# Designing a minibinder against the strand surface of PilZ

A protein surface that mixes hydrocarbon with charge poses a problem for any binder. Nonpolar side chains are best shielded from water, whereas neighbouring carboxylates are costly to bury unless they receive a polar partner. The site considered here, on the pilus assembly protein PilZ of Pseudomonas marincola, is of this kind: its strands display isoleucines among aspartates and glutamates. The structures and binding effects described below are all predictions from a model, and none is an experimental result.

Target sequence: MDERRQQNRYNTELQLEVYDLHSEEYLGRVVDLSSEGFMLFCNTEIAVDSIIAGRLKCAQTIEGLSDITFGAECLWSRPGADGQHGWAGFHIIDLAEEHEATLQALLKLH

Starting design, a helical minibinder of 89 residues: NLEELVEEFEKELPKIIEKEKGVSPKVRDKLIEEAVTLLLEGFSPRTIARKVLKEYRRENGGEPTLEFLRALYKAIKKYVKKFMEIQNQ

Folding the sequences together gives this model.
Amino acid sequence: MDERRQQNRYNTELQLEVYDLHSEEYLGRVVDLSSEGFMLFCNTEIAVDSIIAGRLKCAQTIEGLSDITFGAECLWSRPGADGQHGWAGFHIIDLAEEHEATLQALLKLH
Amino acid sequence: NLEELVEEFEKELPKIIEKEKGVSPKVRDKLIEEAVTLLLEGFSPRTIARKVLKEYRRENGGEPTLEFLRALYKAIKKYVKKFMEIQNQ
């Protein structure tokens, strides 16, 4: 069980989460991220073609790194085996200029 | 045809933009011109939306509402699809 090569767990990927910008409802955790979009593992069904306003938050506190607000369109959605969770892919259609730098910083840490 | 497409887009966009509070006619016209230019240059809906909303923030100084984002993006998607249909003939 050398999976515990704990030597590198402290340098692992960020835990990124998405919340609805206005209701503050948790939508899911990010399982893939790029400058153009992201994939969520989510606890609610998200309709294809729907447009959300969201907040991308890092669960870890990182100096100089703030939350990102964005608009995104759901491109695809797939229910999981348990019927309670699922997967959804989004592309970012709105991102304020100051948050573009933050997104690039997050991508360097991933 | 392409001319009719542009005329329809230019008629729909003001209706969407004018619903957003505080948008001056000068800013509205800049946003329309940019959206039409990018449509005719063949950019994707995502790219057009991002560029138009960037200009919106620069000129208007505020954040777009979710209602504006939804209406604008849905219109852009519709007209990019129509543009692509024309270009495929």

The binder faces the site with helices 3 and 4, which are joined by a loop. Helix 3 lies along the target's I93 and D94, while helix 4 covers its I51 and reaches toward its D49 and E73. Every trial makes substitutions in the binder and is compared with the current lead, which at first is the starting design.

## The basic side chains of helices 3 and 4

Trial 1 combines L53K and R57W in helix 3. Binder L53 rests against the target's D94, and binder R57 forms a salt bridge with that aspartate while touching target A96. Computed binding goes down sharply, and the model cannot place the variant reliably. Tryptophan cannot replace arginine's charge pairing, and lysine is a poor substitute for leucine's branched hydrocarbon, so either substitution could be responsible.

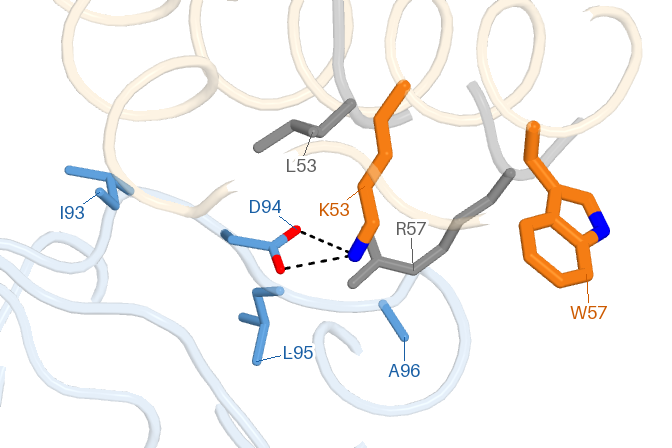
L53K and R57W beside target I93, D94, L95 and A96, with old side chains in gray, new ones in orange and target residues in blue. Dashes in these pictures mark polar contacts in a single prediction; the text counts only contacts that most of the models share.

Trial 2 tests R46Y, also in helix 3. The arginine lies against the target's E36, H91, I92 and I93 and makes a hydrogen bond to the I92 backbone. This variant underperforms in silico. Tyrosine still meets E36 and H91 but loses both isoleucines and the hydrogen bond, although binder R50 picks up contacts with target S35 and I92. A rigid ring probably cannot reach the backbone as the long, flexible arginine does.

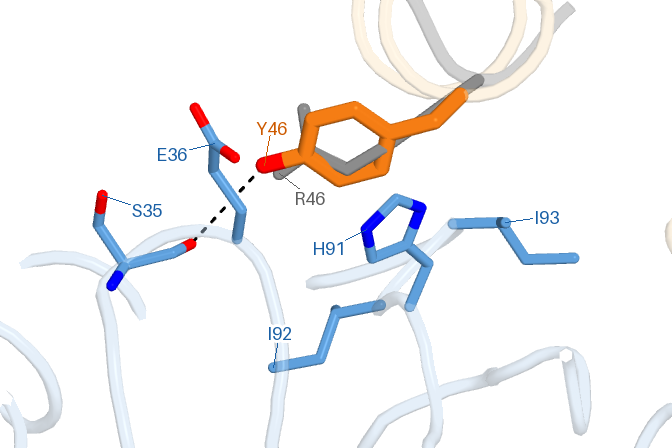
R46Y with target S35, E36, H91, I92 and I93.

In trial 3, K77R replaces a helix 4 lysine that forms salt bridges with the target's D49 and E73. The substitution is predicted to diminish binding greatly. Arginine keeps the bridge to E73, but engages D49 through a backbone hydrogen bond instead. Since the charge is unchanged, geometry is the likely cause: lysine's compact ammonium group may fit between these carboxylates better than a broad guanidinium.

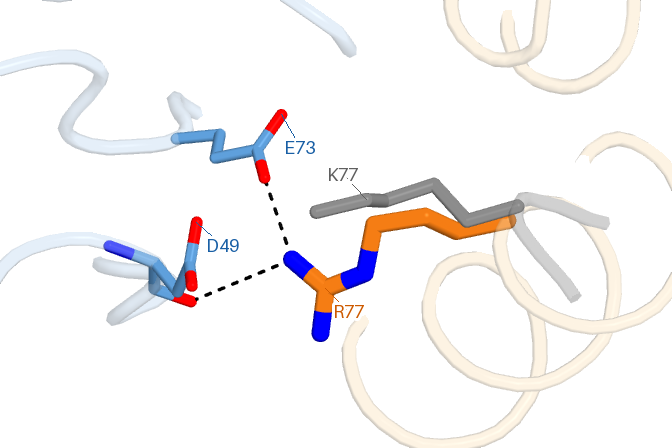
K77R with target D49 and E73.

## The connecting loop and its neighbours

Trial 4 pairs E10R with P64K. Binder E10, in helix 1, has no lasting contact with the target, and P64, in the loop, only grazes target D94. The pair outperforms the starting design in silico and is carried forward as the current lead. K64 forms a salt bridge with D94, while R10 stays out of the interface. Binder R57 also gains a hydrogen bond to the target's L95 backbone, and binder E63 is no longer close to the like charge of target E98, though binder Y73 loses its hydrogen bond to target H91. The new salt bridge is a plausible explanation, but both substitutions make the binder more positive toward an acidic site, and their effects are not separated.

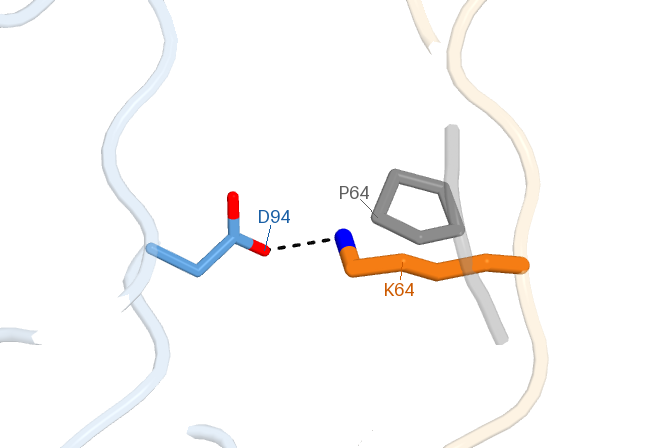
P64K with target D94.

Trial 5 introduces R70T in helix 4, where the arginine touches the target's I51 and donates a hydrogen bond to its backbone. Computed binding goes up, and T70 joins R10 and K64 in the current lead. Threonine keeps the side-chain contact without the hydrogen bond, and binder L66 now settles against target I51 and I52. The hydrogen bond thus appears dispensable. Removing the bulky guanidinium may ease the fit over I51, although the contacts do not establish the cause.

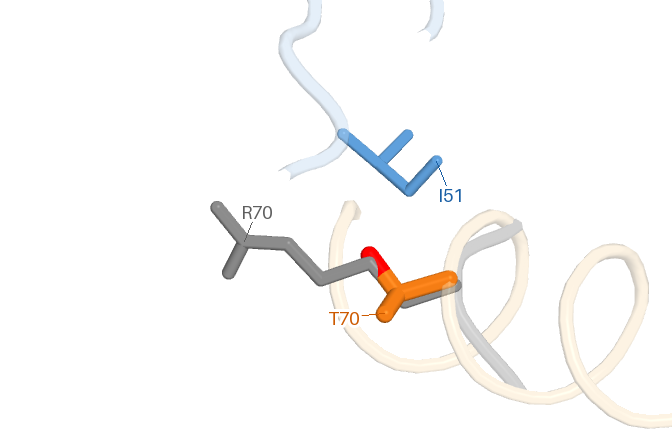
R70T with target I51.

Trial 6 applies R50Y in helix 3 and Y73D in helix 4. Binder R50 lies on the target's I93 and pairs with its E100; binder Y73 spans target I51 and I93 and makes a hydrogen bond to target E73. The variant underperforms by a wide margin in silico, with no dependable bound structure. Together the substitutions remove a favorable charge, take an aromatic cover off the isoleucines and bring a carboxylate toward a glutamate. Any of these could contribute.

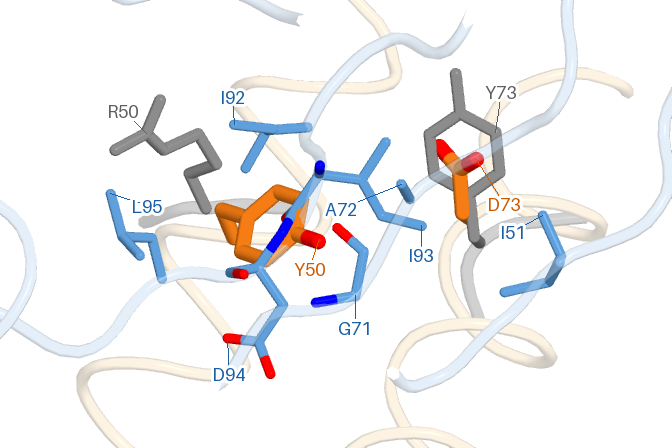
R50Y and Y73D overlaid on the current lead's pose, with target I51, G71, A72, I92, I93, D94 and L95.

Trial 7 consists of K64P and E67S. The loop lysine pairs with target D94, whereas E67, in helix 4, has no persistent partner on the target. The combination is predicted to diminish binding. Proline only brushes D94, and serine makes no steady contact. Binder R57 loses its hydrogen bond to target L95, and binder E63 again approaches target E98. This reversal of several changes from trial 4, with R10 still present, supports a role for K64, though E67S may share in the loss.

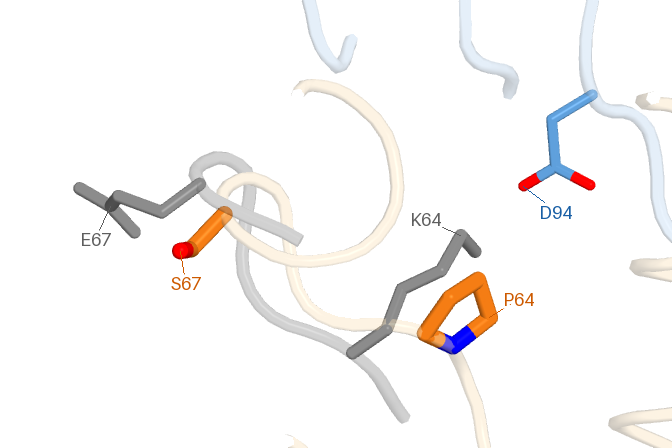
K64P and E67S, with target D94.

## Along helix 3

Trial 8 makes the single substitution V52A, at a binder position without sustained target contact. Computed binding falls steeply. Alanine makes no steady contact either, yet the binder shifts on the target: its R46 leaves target E36 and H91 for I93, and its R50 leaves I93 and pairs with D94. The effect is presumably indirect, with valine supporting the internal packing that positions helix 3.

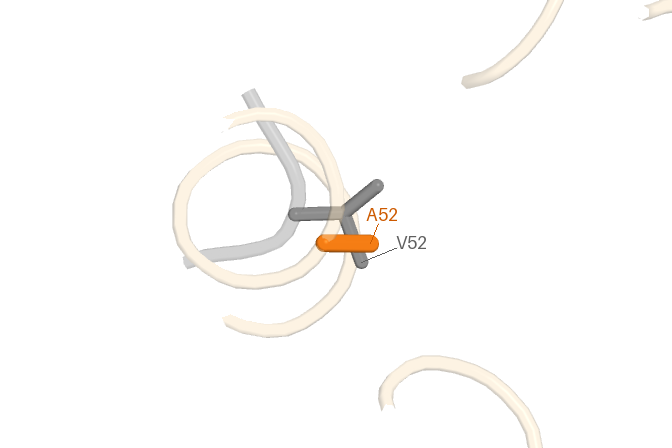
V52A, with the earlier binder superposed on the variant's pose and no target residue near enough to be drawn.

Trial 9 joins A49S in helix 3 to T70K in helix 4. Binder A49 only just reaches the target's I93, and T70 sits against its I51. Computed binding is essentially unchanged, so the current lead stands. Serine makes a hydrogen bond to the I93 backbone, and lysine maintains contact with I51. Binder R46 and R50 gain contacts, while R57 loses its bond to target L95 and L66 comes away from target I51 and I52. These gains and losses may cancel.

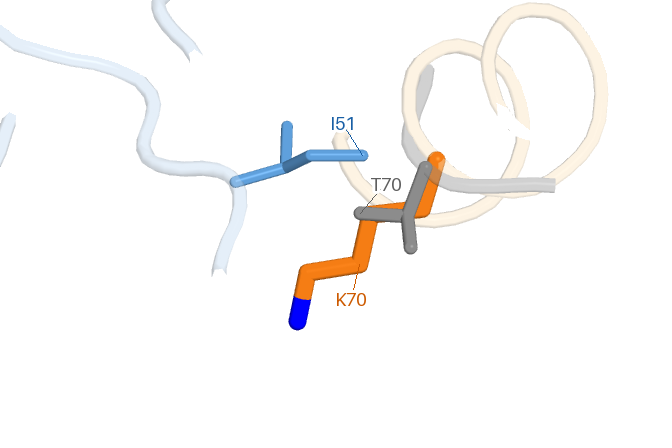
T70K with target I51.

Trial 10 takes A49S alone, again replacing the alanine at the edge of target I93. The variant performs on a par with the current lead in silico and is not retained. The serine's backbone hydrogen bond reappears, and binder R57 again loses its bond to target L95. A hydroxyl must give up water to bond at an interface, which may explain the lack of net gain. Comparison with trial 9 also suggests that position 70 accepts lysine about as well as threonine, so neither a short side chain there nor the added L66 contacts can readily explain trial 5.

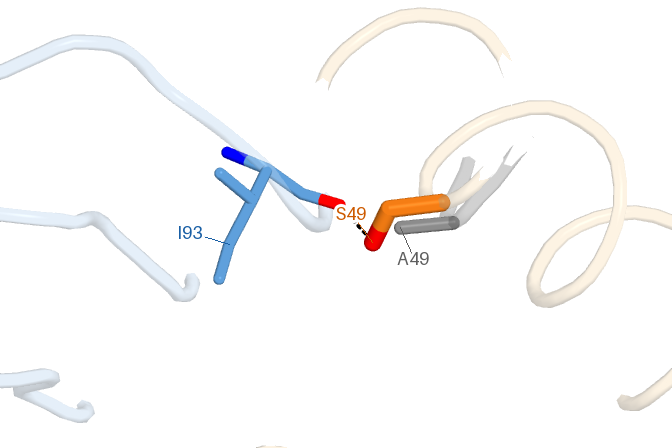
A49S with target I93.

Trial 11 places A49R at the same lightly touching position beside target I93. A large drop in binding is predicted, and the model finds no trustworthy arrangement of the complex. Because alanine and serine are both accommodated, the likely problem is too little room for arginine, despite the acidic surroundings.

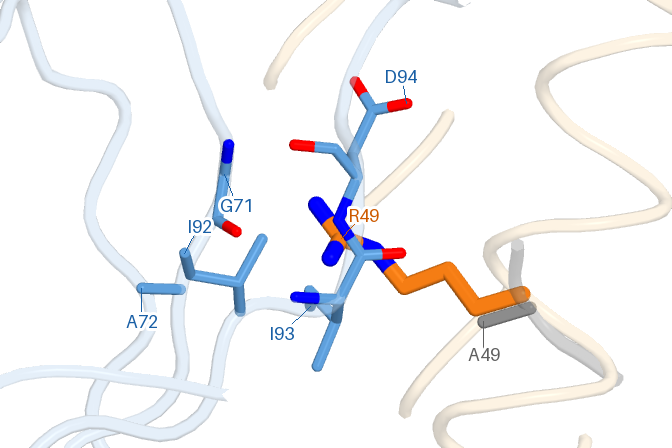
A49R overlaid on the current lead's pose, with target G71, A72, I92, I93 and D94.

Trial 12 couples L53G with T70K, replacing the binder residues that lean on target D94 and I51, respectively. Computed binding goes down by a large amount. Lysine still touches I51, but glycine has no stable target contact, and binder R46 and R57 lose their hydrogen bonds to the target backbone. As T70K is tolerated in trial 9, L53G is the more probable cause; glycine would leave a gap and tends to destabilize a helix.

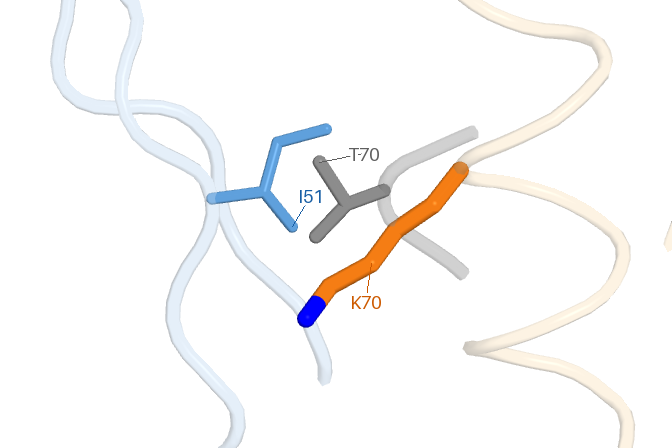
T70K with target I51.

Trial 13 introduces R46W and L53F. Binder R46 contacts the target's E36 and H91 and bonds to its I92 backbone, while L53 abuts its D94. The variant strongly underperforms in silico and cannot be positioned with confidence. Tryptophan may share the difficulty of tyrosine at position 46, and phenylalanine may crowd D94, but the trial does not distinguish between them.

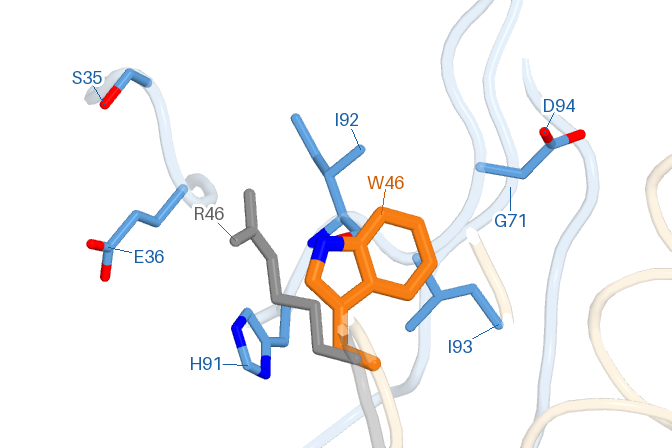
R46W overlaid on the current lead's pose, with target S35, E36, G71, H91, I92, I93 and D94.

## Helix 4 and the surface around target I51

Trial 14 brings together L53N, at the helix 3 leucine against target D94, and L66Q, at the helix 4 leucine against target I51 and I52. These substitutions are predicted to diminish binding substantially. Asparagine still touches D94 and bonds to the target's I93 backbone, while glutamine exchanges the leucine's packing for a hydrogen bond to the I51 backbone. The polar bonds apparently do not repay the lost hydrophobic surface, although the share of each position is unknown.

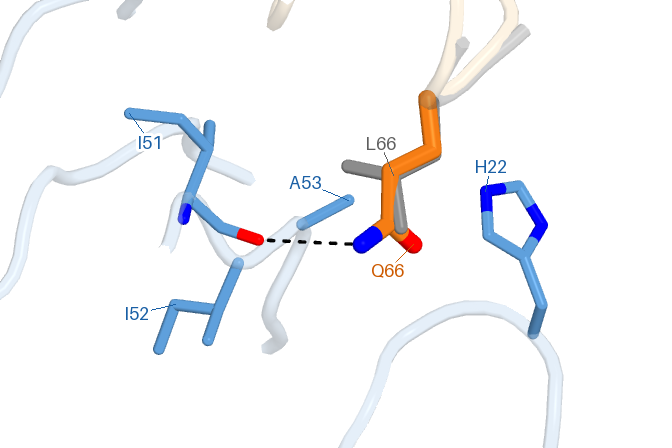
L66Q with target H22, I51, I52 and A53.

Trial 15 reverses a charge in helix 4 with K74E. The lysine makes only marginal contact with the target's D49 and I51. Computed binding goes down. Glutamate is equally peripheral, but binder K77 loses its salt bridge to D49. The added negative charge may repel that aspartate or divert K77, weakening the same pairing that is lost in trial 3.

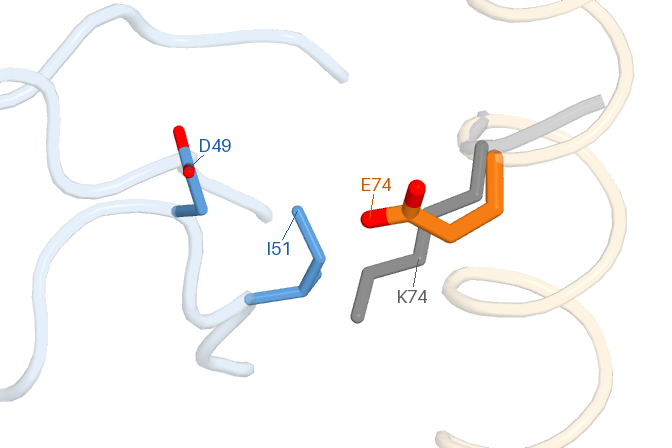
K74E with target D49 and I51.

Trial 16 combines K64Q and Y73W. Binder K64 forms the loop's salt bridge to target D94, and binder Y73 covers target I51 and I93 while bonding to target E73. The variant underperforms markedly in silico. Glutamine offers D94 only a neutral hydrogen bond, and tryptophan keeps E73 and I93 but loses I51. Binder E63 also comes close to the like charge of D94. Weaker charge pairing and a poorer ring fit could both be involved.

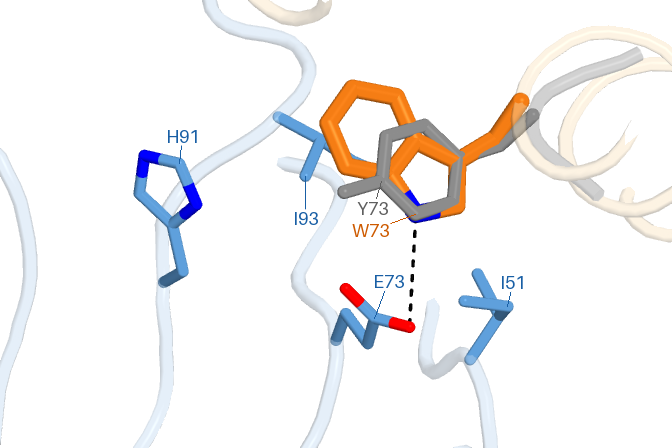
Y73W with target I51, E73, H91 and I93.

## The resulting complex

The best design overall is that of trial 5, carrying E10R, P64K and R70T. It far outperforms the starting design in silico, and its interface is predicted with confidence.

Final sequence: NLEELVEEFRKELPKIIEKEKGVSPKVRDKLIEEAVTLLLEGFSPRTIARKVLKEYRRENGGEKTLEFLTALYKAIKKYVKKFMEIQNQ

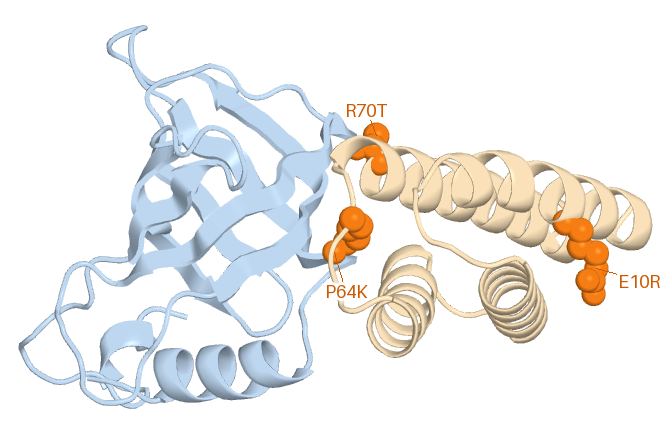
The whole final complex, with the target in pale blue, the binder in pale orange and side chains that differ from the start as orange spheres.

## What this site asks of a binder

The predictions favor a nonpolar cover over the target's I51, I52 and I93, supplied by binder L66, L69 and Y73, whose hydroxyl also reaches target E73. Threonine or lysine serves at binder position 70. In helix 3, the predictions favor a small residue at 49, valine over alanine at 52, and leucine at 53. Every variant that replaces L53 fares much worse, although each carries a second substitution.

Around this core, the predictions favor positive side chains matched to particular partners. Binder R57 and K64 meet target D94, with R57 and K54 also reaching target E97. Binder R50 pairs with target E100, and R46 bonds to the target's I92 backbone. At binder position 77, lysine is preferred to arginine for bridging target D49 and E73.

The modelled results argue against an acidic residue at binder position 74, an aromatic ring at 46, a bulky side chain at 49, and trading the contacting leucines together for polar amides. An added hydrogen bond is not by itself a reason to expect tighter binding here; the predictions favor preserving close packing and well-placed charge pairs.